# Substitutions at an antibody interface with an Erwinia lipoprotein

Target, a putative T6SS immunity periplasmic lipoprotein from Erwinia: MKKSLFLFMVMMLLSGCGLQDYPVFRYQGEVFVPDDNLVCIKSASNDMLTFYTISSTEDDHKTDLAVGRDIKKQYPDTCIRLVLTPGVEYTMLYILNGVKYRVVFDSNGTINRSP

Starting antibody Fv: VH: EVQLQESGPSLVKPSQTLSLTCSVTGDSITSNYWSWIRKFPGNKLEYMGYINYDGYTVYHPSLKSRISITRDTSKNQHYLQLSSVTTEDTATYYCANRNLVYWGEGTLVTVSA VL: DIVLTQSPATLSVTPGDSVSLSCRASQSIFFELHWYQQKSHESPRLLIKYAKYRASGIPSRFSGSGSGTDFTLSINSVETEDFGMYFCQQSVNDSYTFGGGTKLEIK

Backbone model:
Amino acid sequence: MKKSLFLFMVMMLLSGCGLQDYPVFRYQGEVFVPDDNLVCIKSASNDMLTFYTISSTEDDHKTDLAVGRDIKKQYPDTCIRLVLTPGVEYTMLYILNGVKYRVVFDSNGTINRSP
Amino acid sequence: EVQLQESGPSLVKPSQTLSLTCSVTGDSITSNYWSWIRKFPGNKLEYMGYINYDGYTVYHPSLKSRISITRDTSKNQHYLQLSSVTTEDTATYYCANRNLVYWGEGTLVTVSA
Amino acid sequence: DIVLTQSPATLSVTPGDSVSLSCRASQSIFFELHWYQQKSHESPRLLIKYAKYRASGIPSRFSGSGSGTDFTLSINSVETEDFGMYFCQQSVNDSYTFGGGTKLEIK
């Protein structure tokens, strides 16, 4: 019961029950991977990055592997150091100019789309 | 390992449509962006455009009126069509992934009467 | 369109020499500059990505540097297999462009 109430409250904070099947971070993000320990968010130079989280399939997205909250960064200062394991799928959620993006990627910088 | 192979006719007449196929093995075409590049005589490389994982395309502005990039996810192939060709479209055509790490072998297409 | 200007057009060297190839962008591309090698009858091969990161399997004698508008590919102690064409390419926008190339040839 407490777990169900908590989940219901989170879904309501994320803009309502009718959108439960769509993540709040619904816009397609764009990242690139210059090296297997660096992932970068690409944007226009005036766009302000204020939030990001990265999680992976290694633990079913239970923990944040990297997080930035209440930050103020602009490209090209939007690279995140994280060792990327081959064969692992990563998800980044980020806020750029107030817009909420989601991107799924791997250690090669391939952007993946789940069915 | 990821491999790309271009196929299609090596000779096309002016005003016809150039049609090429890129066959991808070792990865699903729905997991990446796929590009076409051409190399003219004289070693000039031109990026032609790409198709992303959900079918969205971006084309070089100079080609936008003549180019089409499409895909068939069931065959794991993507395609280039370039209409109204002239002899100036004679080039070696390559398919590649978006970040240009994996390249096909290239196929020479000659446009002549 | 972002123009990439490579110089010199041709570079004649003896194996063992160290060389530098230049690529200059018409506007800032930050660090989004990539270097390719193309030998006769082969496809382009990625050498350096994002100005300074060697691609997988590329020997350490290849290195890249630069940011903004001015970029350099360096080859320390050229080997006989290194002769061929070298191209730079920018990815800062969806209209990717290539430099005109530098031919590295034996003296």

The site consisted mostly of target loops. The light chain laid aromatic side chains against target Phe32, Pro34, Asp35, Tyr75 and Pro76 and formed a salt bridge with target Lys42. The heavy chain reached target Gln28, Glu30 and Arg113.

All structures and binding effects were computed, not measured. Numbering is sequential along each chain. Each variant was compared with its parent, the best design up to that point.

## CDR-H1 and the light-chain loops

With tyrosine in place of heavy Ser31 and serine in place of light Tyr53, the variant was predicted to bind far less strongly than the parent. Heavy Ser31 had only grazed the target, whereas light Tyr53 had covered target Pro34 and Asp35. No reliable pose emerged, so neither substitution could be singled out.

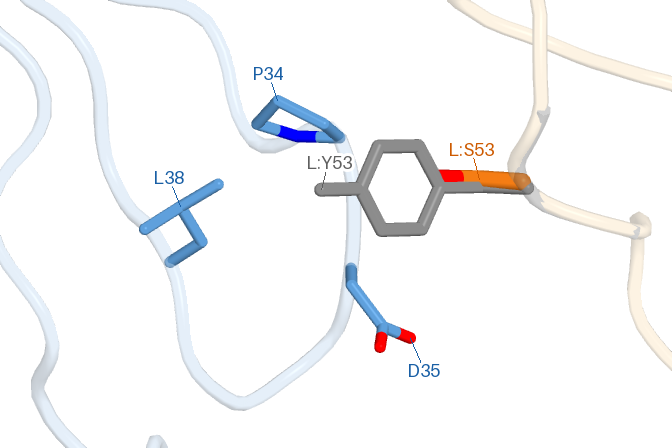
Serine in place of light Tyr53, overlaid on the parent's pose near target Pro34, Asp35 and Leu38, with the old side chain gray, the new one orange and target residues blue. The close-ups each come from a single predicted structure, whose polar contacts are dashed; the discussion ignores those that don't recur across predictions.

Arginine in place of heavy Ser31, with glycine in place of heavy Asn32, gave the variant the predicted advantage, and it became the parent. Both positions had made only marginal contact. The arginine now formed a salt bridge with target Asp106 and packed against target Asn112, while the glycine made a backbone-to-backbone hydrogen bond with target Ile111, perhaps because lacking a side chain allowed a closer approach. Heavy Asp54 also gained a salt bridge with target Arg113.

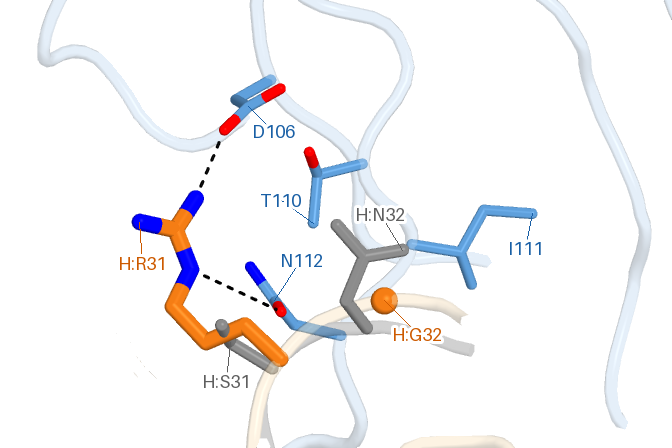
Arginine and glycine in place of heavy Ser31 and Asn32, with target Asp106, Thr110, Ile111 and Asn112.

When glutamate was introduced in place of heavy Arg98 and histidine in place of light Glu32, predicted binding declined sharply, leaving no dependable pose. Heavy Arg98 had by then only brushed target Ile111. Light Glu32, however, had paired with target Lys42 and hydrogen-bonded to target Tyr75, and histidine could not supply its negative charge.

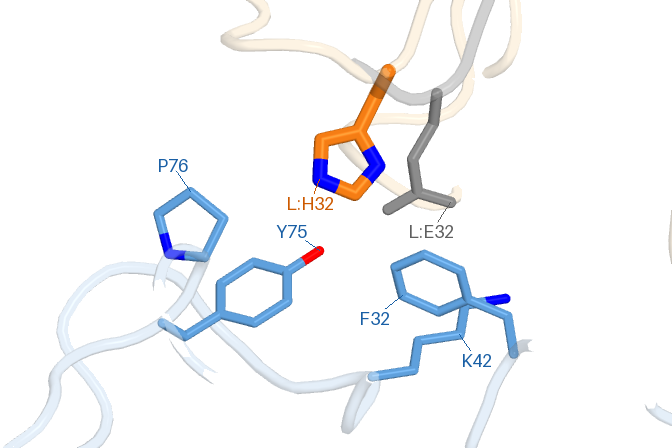
Histidine in place of light Glu32, with target Phe32, Lys42, Tyr75 and Pro76.

## CDR-L2, CDR-H2 and their surroundings

Phenylalanine in place of heavy Val58, phenylalanine in place of light Tyr53 and arginine in place of light Tyr96 made a predicted improvement and were carried forward. Light Phe53 still covered target Pro34 and Asp35, suggesting that the hydroxyl was dispensable. The other two positions had no steady target contact before or after. Elsewhere, heavy Tyr33 gained packing and a hydrogen bond with target Glu30, but the benefit could not be traced to one substitution.

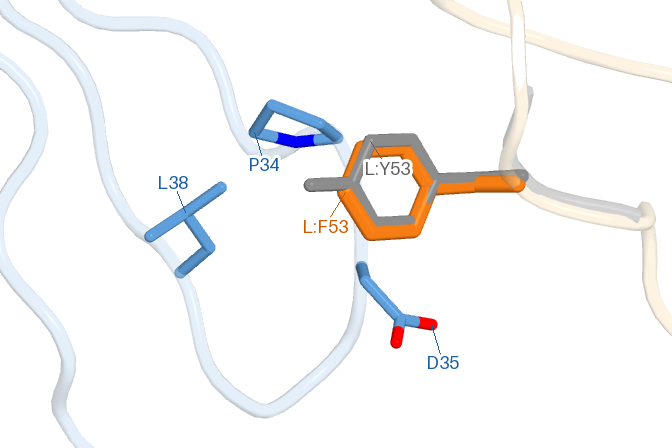
Phenylalanine in place of light Tyr53, with target Pro34, Asp35 and Leu38.

Glutamate in place of heavy Asp54 and glutamine in place of heavy Arg98 raised predicted affinity, and both were retained. Heavy Glu54 still packed against target Arg113, although the salt bridge was gone. The arginine had only skimmed target Glu30, whereas the glutamine hydrogen-bonded to the backbone of target Gly109, which may have offset that loss. Heavy Tyr53 switched its hydrogen bond from target Glu30 to Gln28.

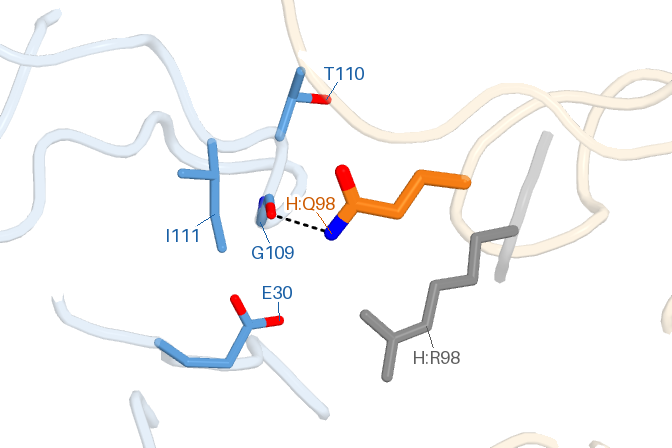
Glutamine in place of heavy Arg98, with target Glu30, Gly109, Thr110 and Ile111.

Taken together, tryptophan in place of heavy Arg31, leucine in place of heavy Tyr53 and aspartate in place of heavy Glu54 appeared to disfavor predicted binding strongly. No reliable pose remained. Tryptophan could not form the salt bridge with target Asp106, and leucine lacked the hydroxyl and ring that had engaged target Gln28, Ile111 and Arg113. The aspartate, present in earlier parents, seemed a less likely cause.

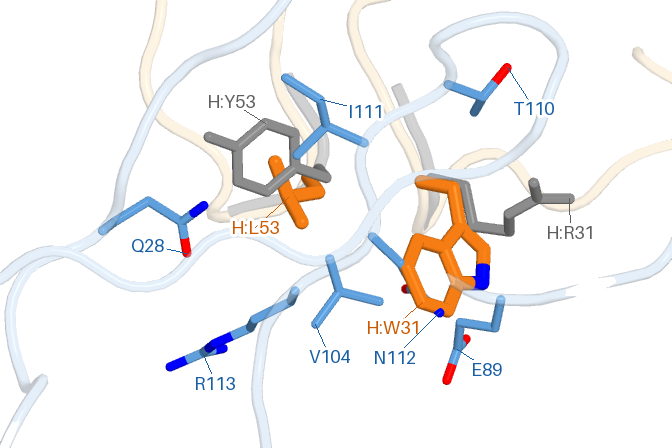
Leucine and tryptophan in place of heavy Tyr53 and Arg31, overlaid on the parent's pose near target Gln28, Thr110, Ile111, Asn112 and Arg113.

## The light-chain aromatic patch and heavy position 32

The variant with leucine in place of light Phe31, aspartate in place of light Tyr50 and serine in place of light Phe53 was expected to bind much more weakly than the parent. It could not be placed with confidence. The three rings had covered target Phe32, Pro34, Asp35 and Pro76, and smaller or polar side chains probably suited this largely nonpolar surface poorly.

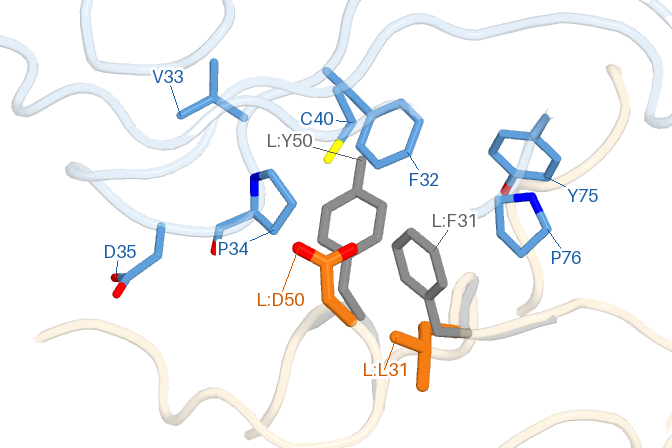
Leucine and aspartate in place of light Phe31 and Tyr50, overlaid on the parent's pose near target Phe32, Pro34, Asp35 and Pro76.

Against tyrosine in place of light Phe31, aspartate in place of light Glu32 and leucine in place of light Tyr50, the parent held a large predicted advantage. The variant's pose was unresolved. Aspartate kept the charge but may have been too short for target Lys42 and Tyr75. The other substitutions added a hydroxyl and removed a ring beside target Phe32.

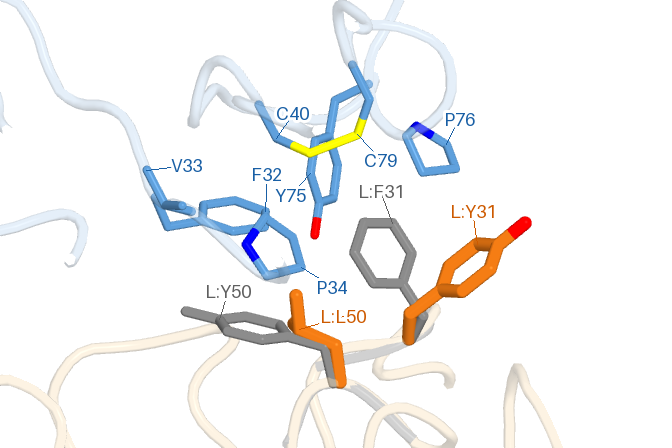
Tyrosine and leucine in place of light Phe31 and Tyr50, overlaid on the parent's pose near target Phe32, Pro34, Tyr75 and Pro76.

When phenylalanine stood in place of heavy Gly32 and leucine in place of light Tyr50, modelled binding fell steeply, with no trustworthy pose. A bulky ring may have obstructed the backbone contact with target Ile111, while leucine offered target Phe32 and Pro34 no flat face to pack against.

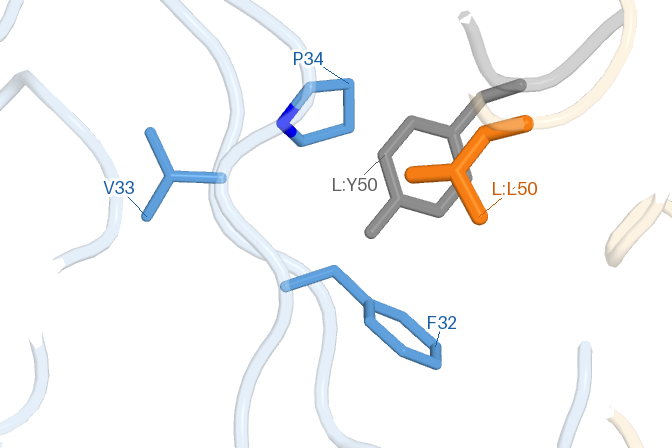
Leucine in place of light Tyr50, with target Phe32, Val33 and Pro34.

Valine in place of light Tyr50 and methionine in place of light Phe53 produced a large predicted regression and no settled pose. Both replacements were nonpolar, so hydrophobicity alone apparently could not stand in for the two rings around target Pro34.

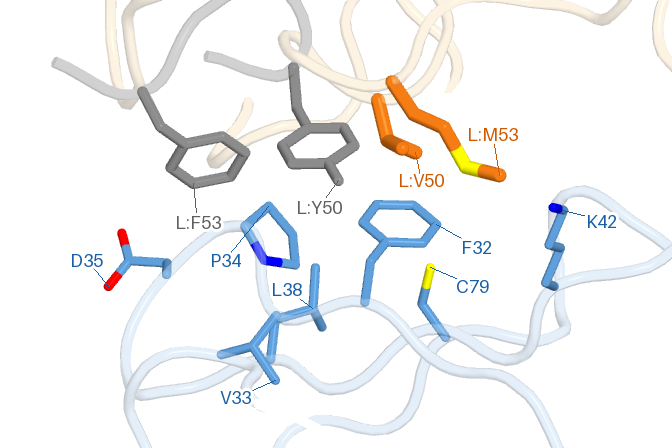
Valine and methionine in place of light Tyr50 and Phe53, with target Phe32, Pro34, Asp35 and Leu38.

Glutamine in place of heavy Gly32, isoleucine in place of light Phe30 and valine in place of light Phe53 greatly lowered computed affinity. The variant added a side chain at the backbone contact with target Ile111 and removed rings from target Tyr75, Pro76 and Pro34. Without a credible pose, these effects could not be separated.

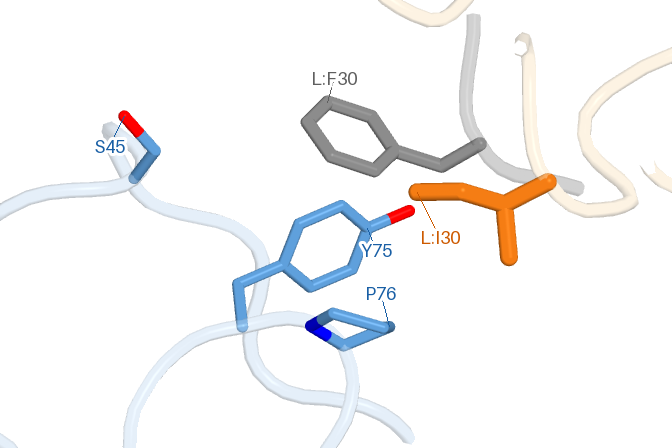
Isoleucine in place of light Phe30, with target Ser45, Tyr75 and Pro76.

## CDR-H3 and the flanking loops

On its own, proline in place of heavy Val101 appeared to favor predicted binding, and this variant became the parent. Neither residue made steady contact with the target, although heavy Tyr53 regained its hydrogen bond to target Glu30. Proline may have stiffened CDR-H3, but the contacts offered no direct explanation.

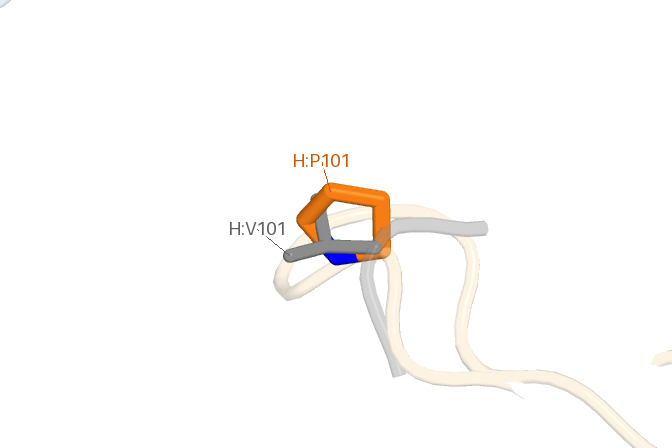
Proline in place of heavy Val101, with no target residue near enough to be drawn.

With glutamine in place of heavy Asn99, tryptophan in place of light Phe31 and isoleucine in place of light Phe53, the variant was predicted to bind far less strongly. Its placement was uncertain. Heavy Asn99 had hydrogen-bonded to the backbone of target Gly109, and light Phe31 had fitted against target Phe32 and Pro76. Larger side chains may have disturbed either fit, and the ring over target Pro34 and Asp35 was also gone.

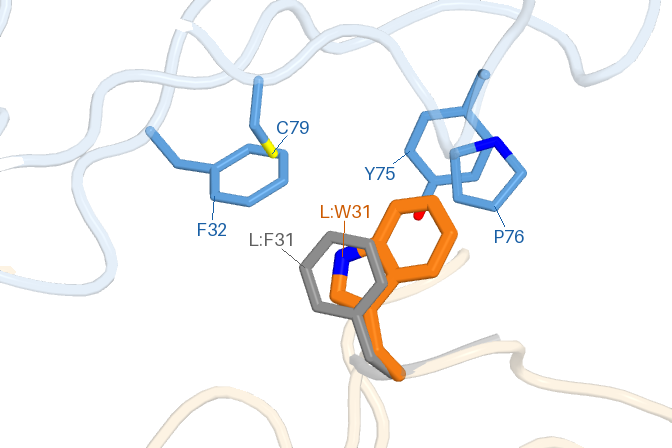
Tryptophan in place of light Phe31, overlaid on the parent's pose near target Phe32, Tyr75, Pro76 and Cys79.

Arginine in place of heavy Gly32, with isoleucine in place of light Phe53, left the parent far ahead in predicted binding. The isoleucine still packed against target Pro34 and Asp35. The arginine hydrogen-bonded to target Thr110, but the backbone bond to target Ile111 disappeared, as did packing by heavy Arg31 and Asn99. This suggested that the added side chain displaced the neighboring loops, although the isoleucine may have contributed.

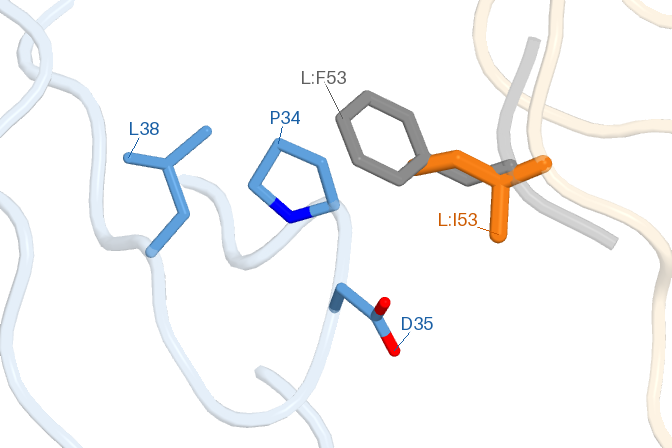
Isoleucine in place of light Phe53, with target Pro34, Asp35 and Leu38.

When aspartate was placed in place of heavy Tyr33, leucine in place of heavy Tyr53 and valine in place of light Phe31, predicted binding dropped markedly, with no reliable pose. Both tyrosines had hydrogen-bonded to target Glu30, which aspartate would probably repel. Valine also offered less surface to target Phe32 and Pro76.

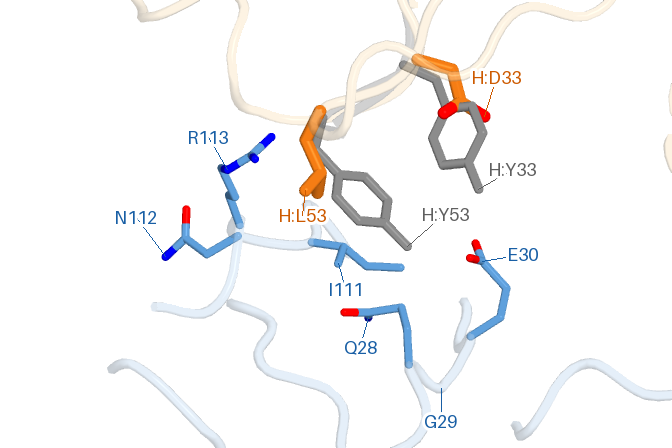
Leucine and aspartate in place of heavy Tyr53 and Tyr33, overlaid on the parent's pose near target Gln28, Glu30, Ile111 and Arg113.

## Requirements of the site

The best design carried heavy Arg31, Gly32, Glu54, Phe58, Gln98 and Pro101, with light Phe53 and Arg96. It was predicted to bind far better than the starting antibody, through a confidently modelled interface.

Final sequence: VH: EVQLQESGPSLVKPSQTLSLTCSVTGDSITRGYWSWIRKFPGNKLEYMGYINYEGYTFYHPSLKSRISITRDTSKNQHYLQLSSVTTEDTATYYCANQNLPYWGEGTLVTVSA VL: DIVLTQSPATLSVTPGDSVSLSCRASQSIFFELHWYQQKSHESPRLLIKYAKFRASGIPSRFSGSGSGTDFTLSINSVETEDFGMYFCQQSVNDSRTFGGGTKLEIK

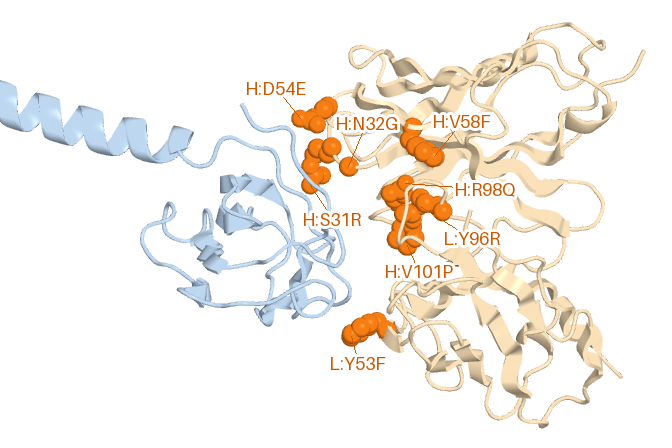
The final complex, with the target pale blue, the binder pale orange and side chains that differ from the start as orange spheres.

On the heavy chain, the predictions favored a positive charge at position 31 for target Asp106, glycine at 32 against the backbone of target Ile111, tyrosines at 33 and 53 for target Glu30, and asparagine at 99 for target Gly109. Proline at 101 helped without steady contact.

On the light chain, they favored aromatic rings at 30, 31, 50 and 53 over target Phe32, Pro34, Tyr75 and Pro76. Target Lys42 was held by light Glu32 and by backbone hydrogen bonds involving light Ser91 and Val92.

The predictions argued against bulk at heavy 32, aliphatic or small polar replacements for the rings, enlarging light Phe31, and shortening or neutralizing light Glu32. These substitutions were tested only in combinations, so their individual costs remained inferences.